Engineer: The target is a CDI immunity protein domain-containing protein from Gammaproteobacteria, possibly just one domain of it.

Target sequence: MDKIYNELFSQSFPSDEQLVEFALKRHGYCMDNGYYGVTYPDDLDEYEREVEGQCIPEGMLRINYWDGSENESLVSERDYLSALKNYLTRKGNKELARCLTAA

Starting antibody Fv: VH: QVQLVQSGAEVKKPGASVKVSCKGSGYTITVHIIHWVRQAPGQRLEWIGEIAILNGATKYNQKFKGRVTLTVDISASTAYMELSSLRSEDTAVYYCARLLDKDLGDIWGQGTLVTVSS VL: DVVMTQSPLSLPVTPGEPASISCRSSQSLVDDNGQNDLNWYLQKPGQSPQLLIYGASNRESGVPDRFSGSGSGTDFTLKISRVEAEDVGVYYCMQYYEDPFTFGQGTKVEIK

Co-folded model of the target and the binder:
């Protein structure tokens, strides 16, 4: 999981500031034609839920990542925020990491 | 370059409240948390608390919890510190600051002198 | 709260001579990444504080080479290899390991 999170967070978009902003607002994002991204339960519209049958449980979010093929995983929001906080802390960006503690 | 510009000096009576402003000049996306620090005459610096710009989340030094309120107006790029029930020992210079960004460094406001006297 | 204790509190120096300031914390400041959550600040007369050293030993950009920080855990030292007239002011250590952030008493450096 640490390798997956490092790959997800180290892309050219979103920036570290945007990763924190999106996490605090619980706004999903995608990049590289959907190979990387994050989807929260409320990001799904009525068509995606009702017609396509997509479901993301409360307290969970979906990550998309590339390891030679397209992948999706459901992860808890708590684990995602912890991973993002740890990533920012390792980069020495303690002020951004503190923003996530307040969430 | 981002600068933090604070409101001017205040003279208050005991029991009053004071509200100090801290306006970011330039783009505020590089300032993520505003810290508030005070310095009474001849005393050490004292951390009051912090506010996260993006969501207004606060952390307070327990010494001031109940008397201090930190707020932010994102559209105005301005953070505020309000201290109530003022006492003479609250006489100090109050600073707003970015403290912990190793890549972009620290930024301190110029300080706001608050004098509490009867 | 973490108590930060500086010594000396007053440090008169002759220009060109070295200066050394000690800072001790009431508990270890080593975080989960093995870094020391300790900064040094200088407050020149009539000015706001300014960062000199972050993470116990890293010089902030634009800070002269004559300033160096060392130490780990609970004992930290700021050294000025050759004091200049512009170095006068009050030096503070600050811990940010644990809320509330706390400062040392300050060390006033002045020319004798």
């Amino acid at each position: 999981m640490d390798k997956i999170y490092n790959e997800l967070f180290s892309q050219s978009f979103p920036s570290d500031e945007q990763l924190v902003e999106f996490a605090l607002k619980r706004h999903g994002y995608c990049m590289d034609n959907g190979y990387y991204g994050v989807t929260y339960p409320d990001d799904l519209d009525e068509y995606e839920r009702e017609v396509e049958g997509q479901c993301i449980p409360e307290g969970m979010l979906r990550i998309n990542y590339w390891d030679g093929s397209e992948n999706e995983s459901l992860v808890s929001e708590r684990d995602y925020l912890s991973a993002l906080k740890n990533y920012l802390t390792r980069k020495g960006n303690k002020e951004l990491a503190r923003c996530l503690t307040a969430a | 370059q981002v600068q933090l510009v604070q409101s001017g000096a205040e003279v208050k009576k005991p029991g009053a409240s004071v509200k100090v402003s801290c306006k970011g000049s330039g783009y505020t996306i590089t300032v993520h948390i505003i810290h508030w620090v005070r310095q009474a005459p001849g005393q050490r610096l004292e951390w009051i608390g912090e506010i996260a710009i993006l969501n207004g989340a606060t952390k307070y030094n327990q010494k001031f919890k109940g008397r201090v309120t930190l707020t932010v107006d994102i559209s105005a790029s301005t953070a505020y510190m309000e201290l109530s029930s003022l006492r003479s020992e609250d006489t100090a210079v109050y600073y707003c600051a970015r403290l912990l960004d190793k890549d972009l460094g620290d930024i301190w406001g110029q300080g706001t002198l608050v004098t509490v006297s009867s | 709260d973490v108590v930060m204790t500086q010594s000396p509190l007053s440090l008169p120096v002759t220009p060109g001579e070295p200066a050394s300031i000690s800072c001790r914390s009431s508990q270890s400041l080593v975080d989960d990444n093995g870094q020391n959550d300790l900064n040094w600040y200088l407050q020149k007369p009539g000015q706001s504080p300014q960062l000199l050293i972050y993470g116990a030993s890293n010089r902030e950009s634009g800070v002269p080479d004559r300033f160096s920080g060392s130490g780990s855990g609970t004992d930290f030292t700021l050294k000025i290899s050759r004091v200049e007239a512009e170095d006068v002011g009050v030096y503070y250590c600050m811990q940010y390991y644990e809320d509330p952030f706390t400062f040392g008493q300050g060390t006033k450096v002045e020319i004798k």

Analyst: Every structure and binding effect here is a computational prediction, with no experimental measurement behind it.

Engineer: The first trial is L:p.Asp37Glu/L:p.Asp99Asn, in CDR-L1 and CDR-L3. I number each chain sequentially, with H: and L: marking the antibody's heavy and light chains and no prefix for the target. What do these aspartates touch, and how does the variant fare?

Analyst: The starting antibody cannot be placed reliably on the target, so no contacts can be assigned. The variant is predicted to bind worse. Its placement is also uncertain, leaving the loss unexplained, and the start remains the incumbent.

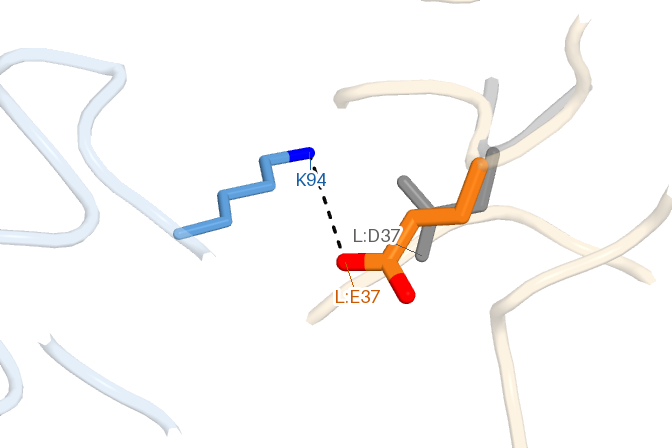
L:p.Asp37Glu is shown with the old side chain in gray, the new one in orange and target Lys94 in blue. The close-ups each come from a single predicted structure, whose polar contacts are dashed; a bond that most other predictions lack is treated as absent in the text.

Engineer: What about L:p.Asn33Phe, in CDR-L1?

Analyst: The asparagine likewise has no assignable partners. This substitution brings a large predicted gain and is carried forward. The complex now has a defined arrangement, with L:Phe33 lying against Asn86, Thr89 and Arg90. The broad ring probably anchors the loop by covering the nonpolar portions of these helical residues.

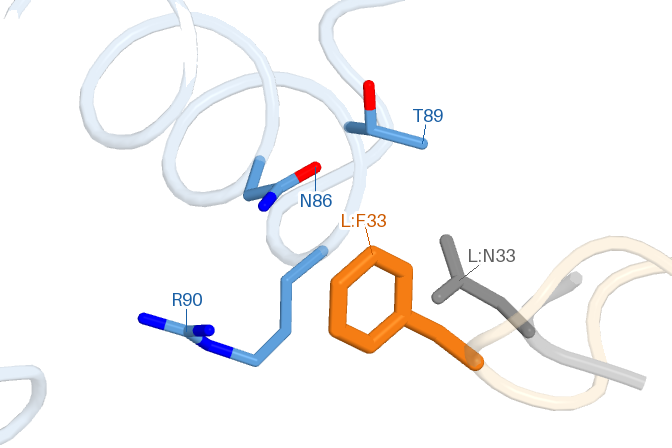
L:p.Asn33Phe appears with target Asn86, Thr89 and Arg90.

Engineer: In CDR-H1, H:His32 rests against Glu95. What does H:p.His32Lys do?

Analyst: Predicted binding is essentially unchanged, so histidine stays. The lysine contacts Glu17, Glu95 and Leu96 but forms no salt bridge with either glutamate, which may be why its positive charge earns nothing.

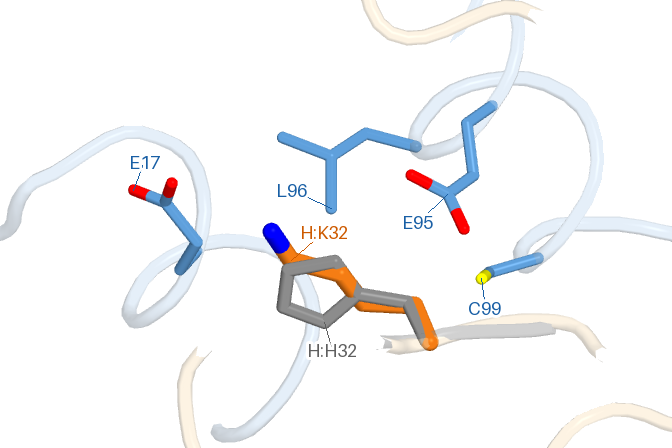
H:p.His32Lys is drawn with target Glu17, Glu95, Leu96 and Cys99.

Engineer: The incumbent's L:Asp37 forms a salt bridge with Lys94. How does L:p.Asp37Gly compare?

Analyst: It is computed to be unfavorable, and the aspartate is kept. Glycine makes no lasting contact with the target. Losing the charge pair is the likely cost, perhaps along with added flexibility in CDR-L1.

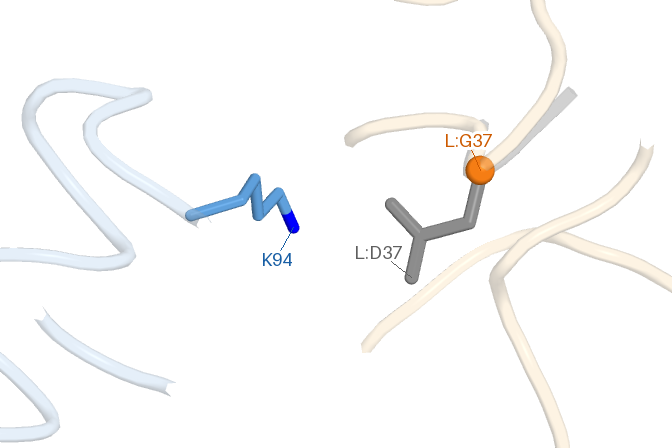
L:p.Asp37Gly is shown with target Lys94.

Engineer: H:Ile33, in CDR-H1, sits against Arg98 and Cys99, and its backbone hydrogen-bonds to Glu95. What happens with H:p.Ile33Leu?

Analyst: That variant is predicted to bind better and becomes the incumbent. Leucine still meets Arg98 and Cys99, while the hydrogen bond disappears, as does a contact between H:Lys102 and Gly92. Moving the side chain's branch away from the backbone might ease the fit, but the contacts alone do not explain the gain.

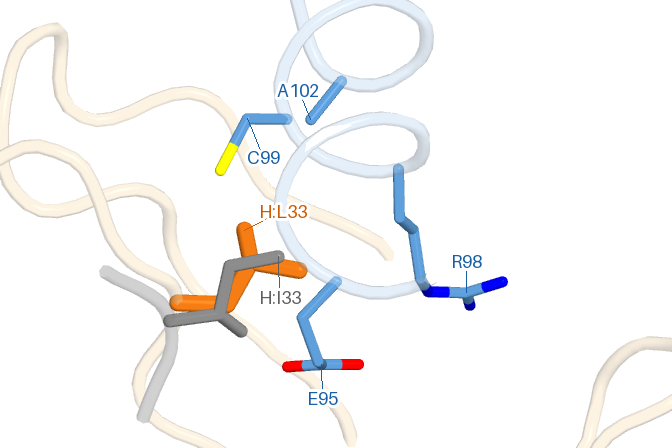
H:p.Ile33Leu appears with target Glu95, Arg98, Cys99 and Ala102.

Engineer: L:Asp99 makes a salt bridge to Arg98. What if it is lengthened by one methylene, as in L:p.Asp99Glu?

Analyst: The result is a large predicted loss, so aspartate remains. Glutamate keeps the salt bridge, while elsewhere H:Val31 gains contact with Glu17 and H:Lys102 leaves Asn93. These small shifts hardly account for so large an effect. Possibly the longer side chain can pair with Arg98 only under strain.

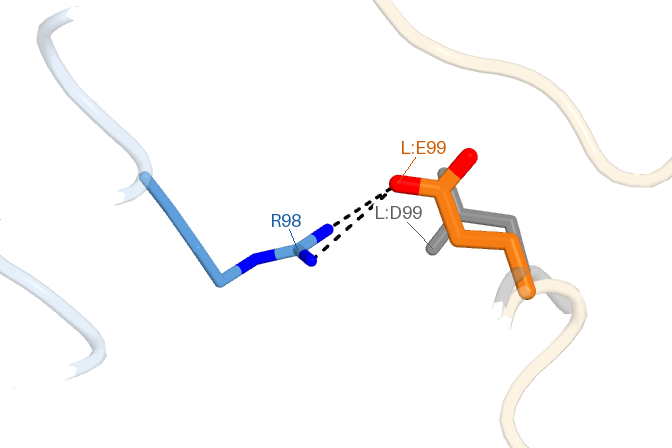
L:p.Asp99Glu is drawn with target Arg98.

Engineer: In CDR-L1, L:Gln35 hydrogen-bonds to the backbone of Thr89. How does L:p.Gln35Asp turn out?

Analyst: It is predicted to bind far worse and is dropped. The aspartate lies against Lys94 and forms a salt bridge with it, and H:Lys102 regains Gly92, but the bond to Thr89 is gone. Aspartate is shorter and lacks glutamine's hydrogen-bond donor. With L:Asp37 already available to Lys94, another acid is probably poor compensation.

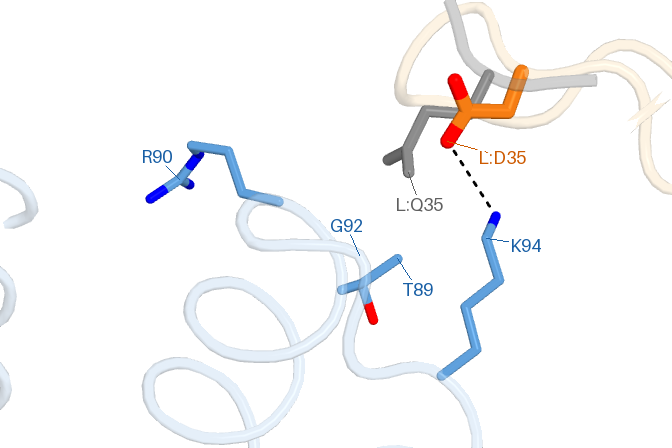
L:p.Gln35Asp is shown with target Thr89, Arg90, Gly92 and Lys94.

Engineer: The next trial is H:p.Ile29Ser/H:p.Asp101Ser. H:Ile29 in CDR-H1 only grazes Glu17, and H:Asp101 in CDR-H3 holds its negative charge near that same glutamate. What is the outcome?

Analyst: The pair is computed to be favorable, and both serines join the incumbent. H:Ser29 hydrogen-bonds to Glu17, H:Ser101 brushes Glu95, and the antibody's H:Arg98 now settles against Glu95. A new polar bond and relief of charge repulsion are both plausible causes, but the trial cannot separate them.

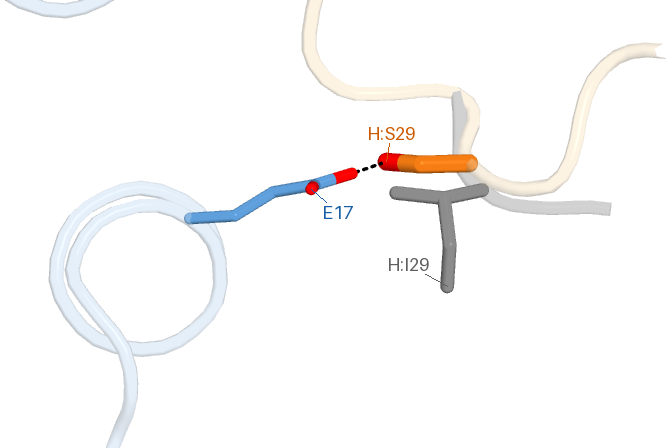
H:p.Ile29Ser appears with target Glu17.

Engineer: With H:Ser101 just reaching Glu95 and L:Asp99 paired with Arg98, what comes of H:p.Ser101Ile/L:p.Asp99Glu?

Analyst: A large predicted loss follows, and neither substitution is kept. Isoleucine contacts Glu95 and Leu96, and the glutamate retains the salt bridge. H:His35 gains a hydrogen bond to Glu95 and L:Gln35 one to the Arg90 backbone, but packing is lost between H:Glu50 and Arg98, H:Leu54 and Glu21, and H:Arg98 and Glu95. Since L:p.Asp99Glu alone is computed to be strongly unfavorable, it may explain the result without any harm from isoleucine.

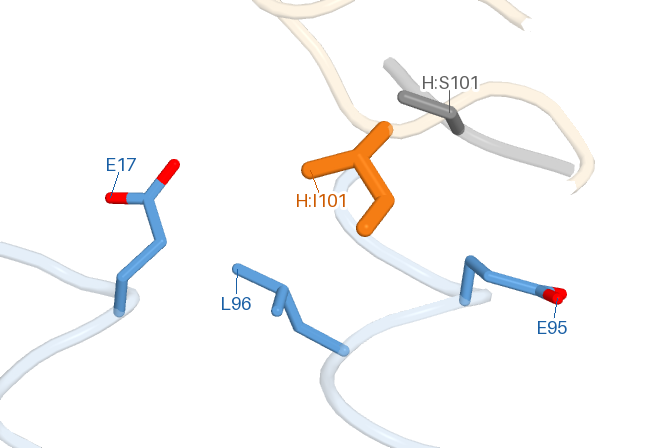
H:p.Ser101Ile is drawn with target Glu17, Glu95 and Leu96.

Engineer: H:His32 now makes only glancing contact with Glu95 and Cys99. How does H:p.His32Tyr fare?

Analyst: It is computed to be about neutral, and the incumbent stands. Tyrosine skims the same two residues, so the larger ring apparently finds little more surface to cover.

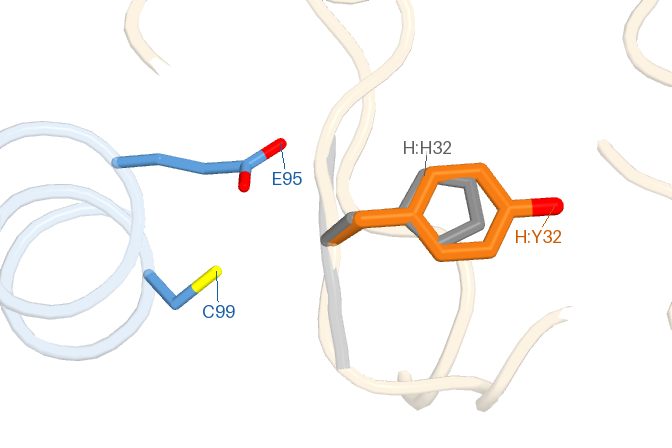
H:p.His32Tyr is shown with target Glu95 and Cys99.

Engineer: In CDR-H2, H:Lys59 sits near the similarly charged Arg98. What is the effect of H:p.Lys59Ser?

Analyst: There is no appreciable predicted change, so lysine is retained. Serine removes the close positive charge but has no persistent target contact of its own. The repulsion may be weak, or offset by something the longer side chain contributes.

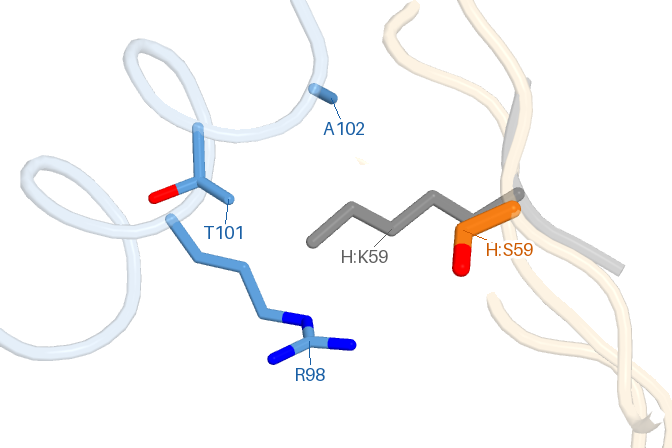
H:p.Lys59Ser appears with target Arg98, Thr101 and Ala102.

Engineer: L:Phe33 covers Asn86, Thr89 and Arg90. What does L:p.Phe33Met give?

Analyst: It gives a predicted loss, and phenylalanine stays. Methionine reaches the same residues, so the difference is not in its partners. A flat, rigid ring may cover this patch more snugly than a flexible chain, with less freedom to give up on binding.

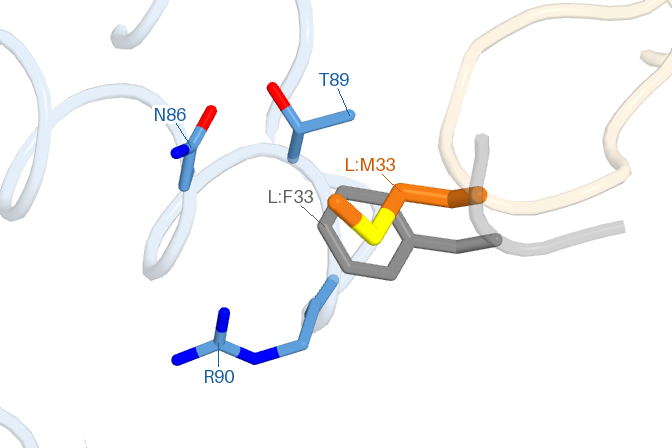
L:p.Phe33Met is drawn with target Asn86, Thr89 and Arg90.

Engineer: H:Ala52, in CDR-H2, scarcely reaches Ala102. What about H:p.Ala52Leu?

Analyst: The leucine variant is predicted to bind better and takes over as the incumbent. H:Leu52 nestles against Leu24, Cys99 and Ala102, although H:Leu54 loses contact with Glu21. The larger side chain likely fills a hydrophobic space that alanine leaves open.

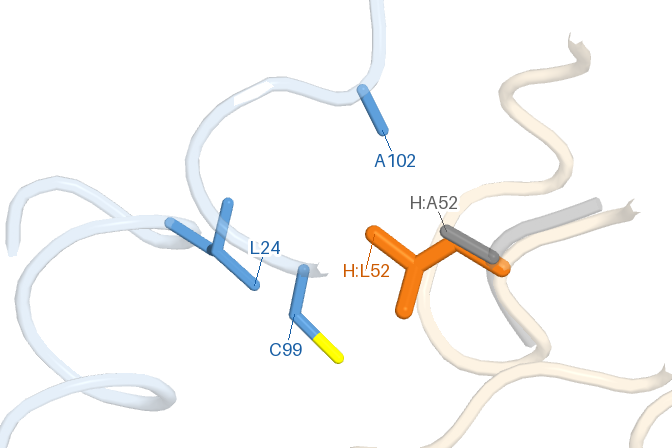
H:p.Ala52Leu is shown with target Leu24, Cys99 and Ala102.

Engineer: H:His32 still lightly touches Glu95 and Cys99. Where does H:p.His32Phe land?

Analyst: It comes out roughly level in predicted binding and is not adopted. Phenylalanine makes the same faint contacts, while H:Val31 picks up Cys99 and H:Leu52 loses Leu24. Taken with lysine and tyrosine, this suggests that the side chain here contributes little.

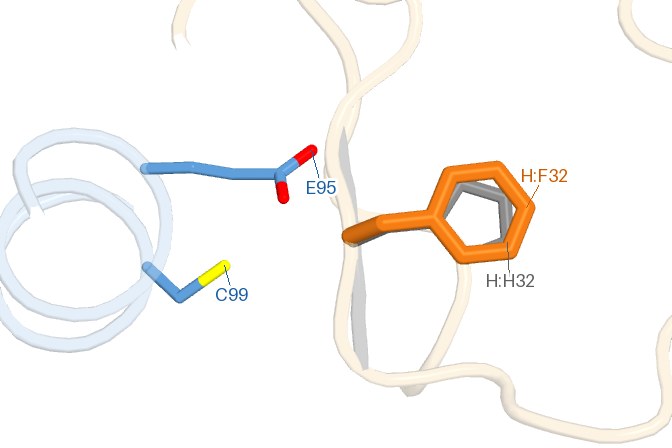
H:p.His32Phe appears with target Glu95 and Cys99.

Engineer: In CDR-H2, H:Glu50 lies against Arg98 in a salt bridge, and H:Leu52 contacts Leu24, Cys99 and Ala102. How does H:p.Glu50Arg/H:p.Leu52Asn compare?

Analyst: The combination is computed to be unfavorable, so the incumbent holds. H:Arg50 touches Ala103 and hydrogen-bonds to its backbone, but brings a positive charge close to Arg98. H:Asn52 hydrogen-bonds to the Cys99 backbone. Elsewhere, H:His35 engages Glu95 and L:Asp37 adds packing against Lys94, while H:Val31 leaves Glu17 and H:Lys59 loses both its proximity to Arg98 and a hydrogen bond to Thr101. The charge reversal, the lost hydrophobic contacts or both could be responsible.

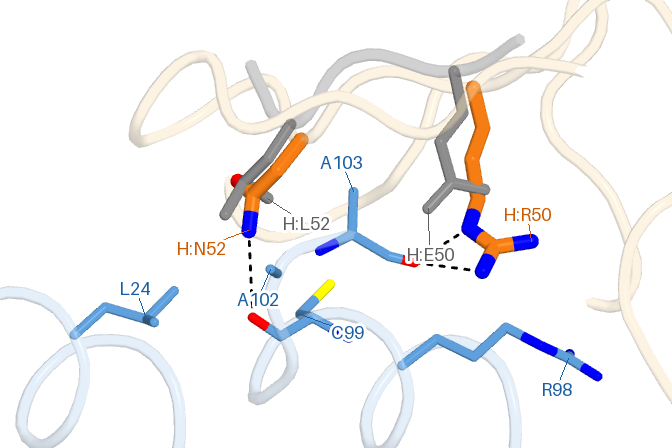
H:p.Glu50Arg/H:p.Leu52Asn is drawn with target Leu24, Arg98, Cys99, Ala102 and Ala103.

Engineer: Which design is best overall?

Analyst: The one carrying H:p.Ile29Ser/H:p.Ile33Leu/H:p.Ala52Leu/H:p.Asp101Ser/L:p.Asn33Phe. It is predicted to bind far better than the start, with a confidently modelled interface.

Final sequence: VH: QVQLVQSGAEVKKPGASVKVSCKGSGYTSTVHLIHWVRQAPGQRLEWIGEILILNGATKYNQKFKGRVTLTVDISASTAYMELSSLRSEDTAVYYCARLLSKDLGDIWGQGTLVTVSS VL: DVVMTQSPLSLPVTPGEPASISCRSSQSLVDDFGQNDLNWYLQKPGQSPQLLIYGASNRESGVPDRFSGSGSGTDFTLKISRVEAEDVGVYYCMQYYEDPFTFGQGTKVEIK

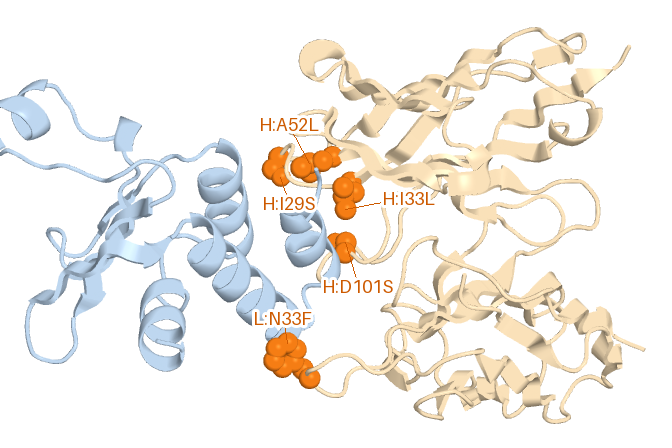
The whole final complex shows the target in pale blue, the antibody in pale orange and the side chains that differ from the start as orange spheres.

Engineer: What does this target want from a binder?

Analyst: The predictions favor acidic partners for two positive target residues. Lys94 pairs with L:Asp31 and L:Asp37, and Arg98 with H:Glu50 and L:Asp99. Each also has an aromatic ring against it, L:Tyr96 and L:Phe101 respectively. Target Glu95 takes a salt bridge from H:Arg98 and a backbone hydrogen bond with H:Leu100, though no trial varies those two positions.

Around these charges, the predictions favor well-fitted hydrophobic side chains: phenylalanine at L:33 over Asn86, Thr89 and Arg90, leucine at H:33 against Arg98 and Cys99, and leucine at H:52 among Leu24, Cys99 and Ala102. They also prefer glutamine at L:35 to reach the Thr89 backbone and, judged as a pair, serines at H:29 and H:101, which give Glu17 a hydrogen bond and remove a neighboring acid. H:32 and H:59 tolerate the replacements tried.

The changes to avoid are removing the acid at L:37, introducing aspartate at L:35, trading the ring at L:33 for methionine, and combining arginine at H:50 with asparagine at H:52. At L:99, length appears to matter even when charge is preserved: the predictions strongly favor aspartate over glutamate, although both form the salt bridge.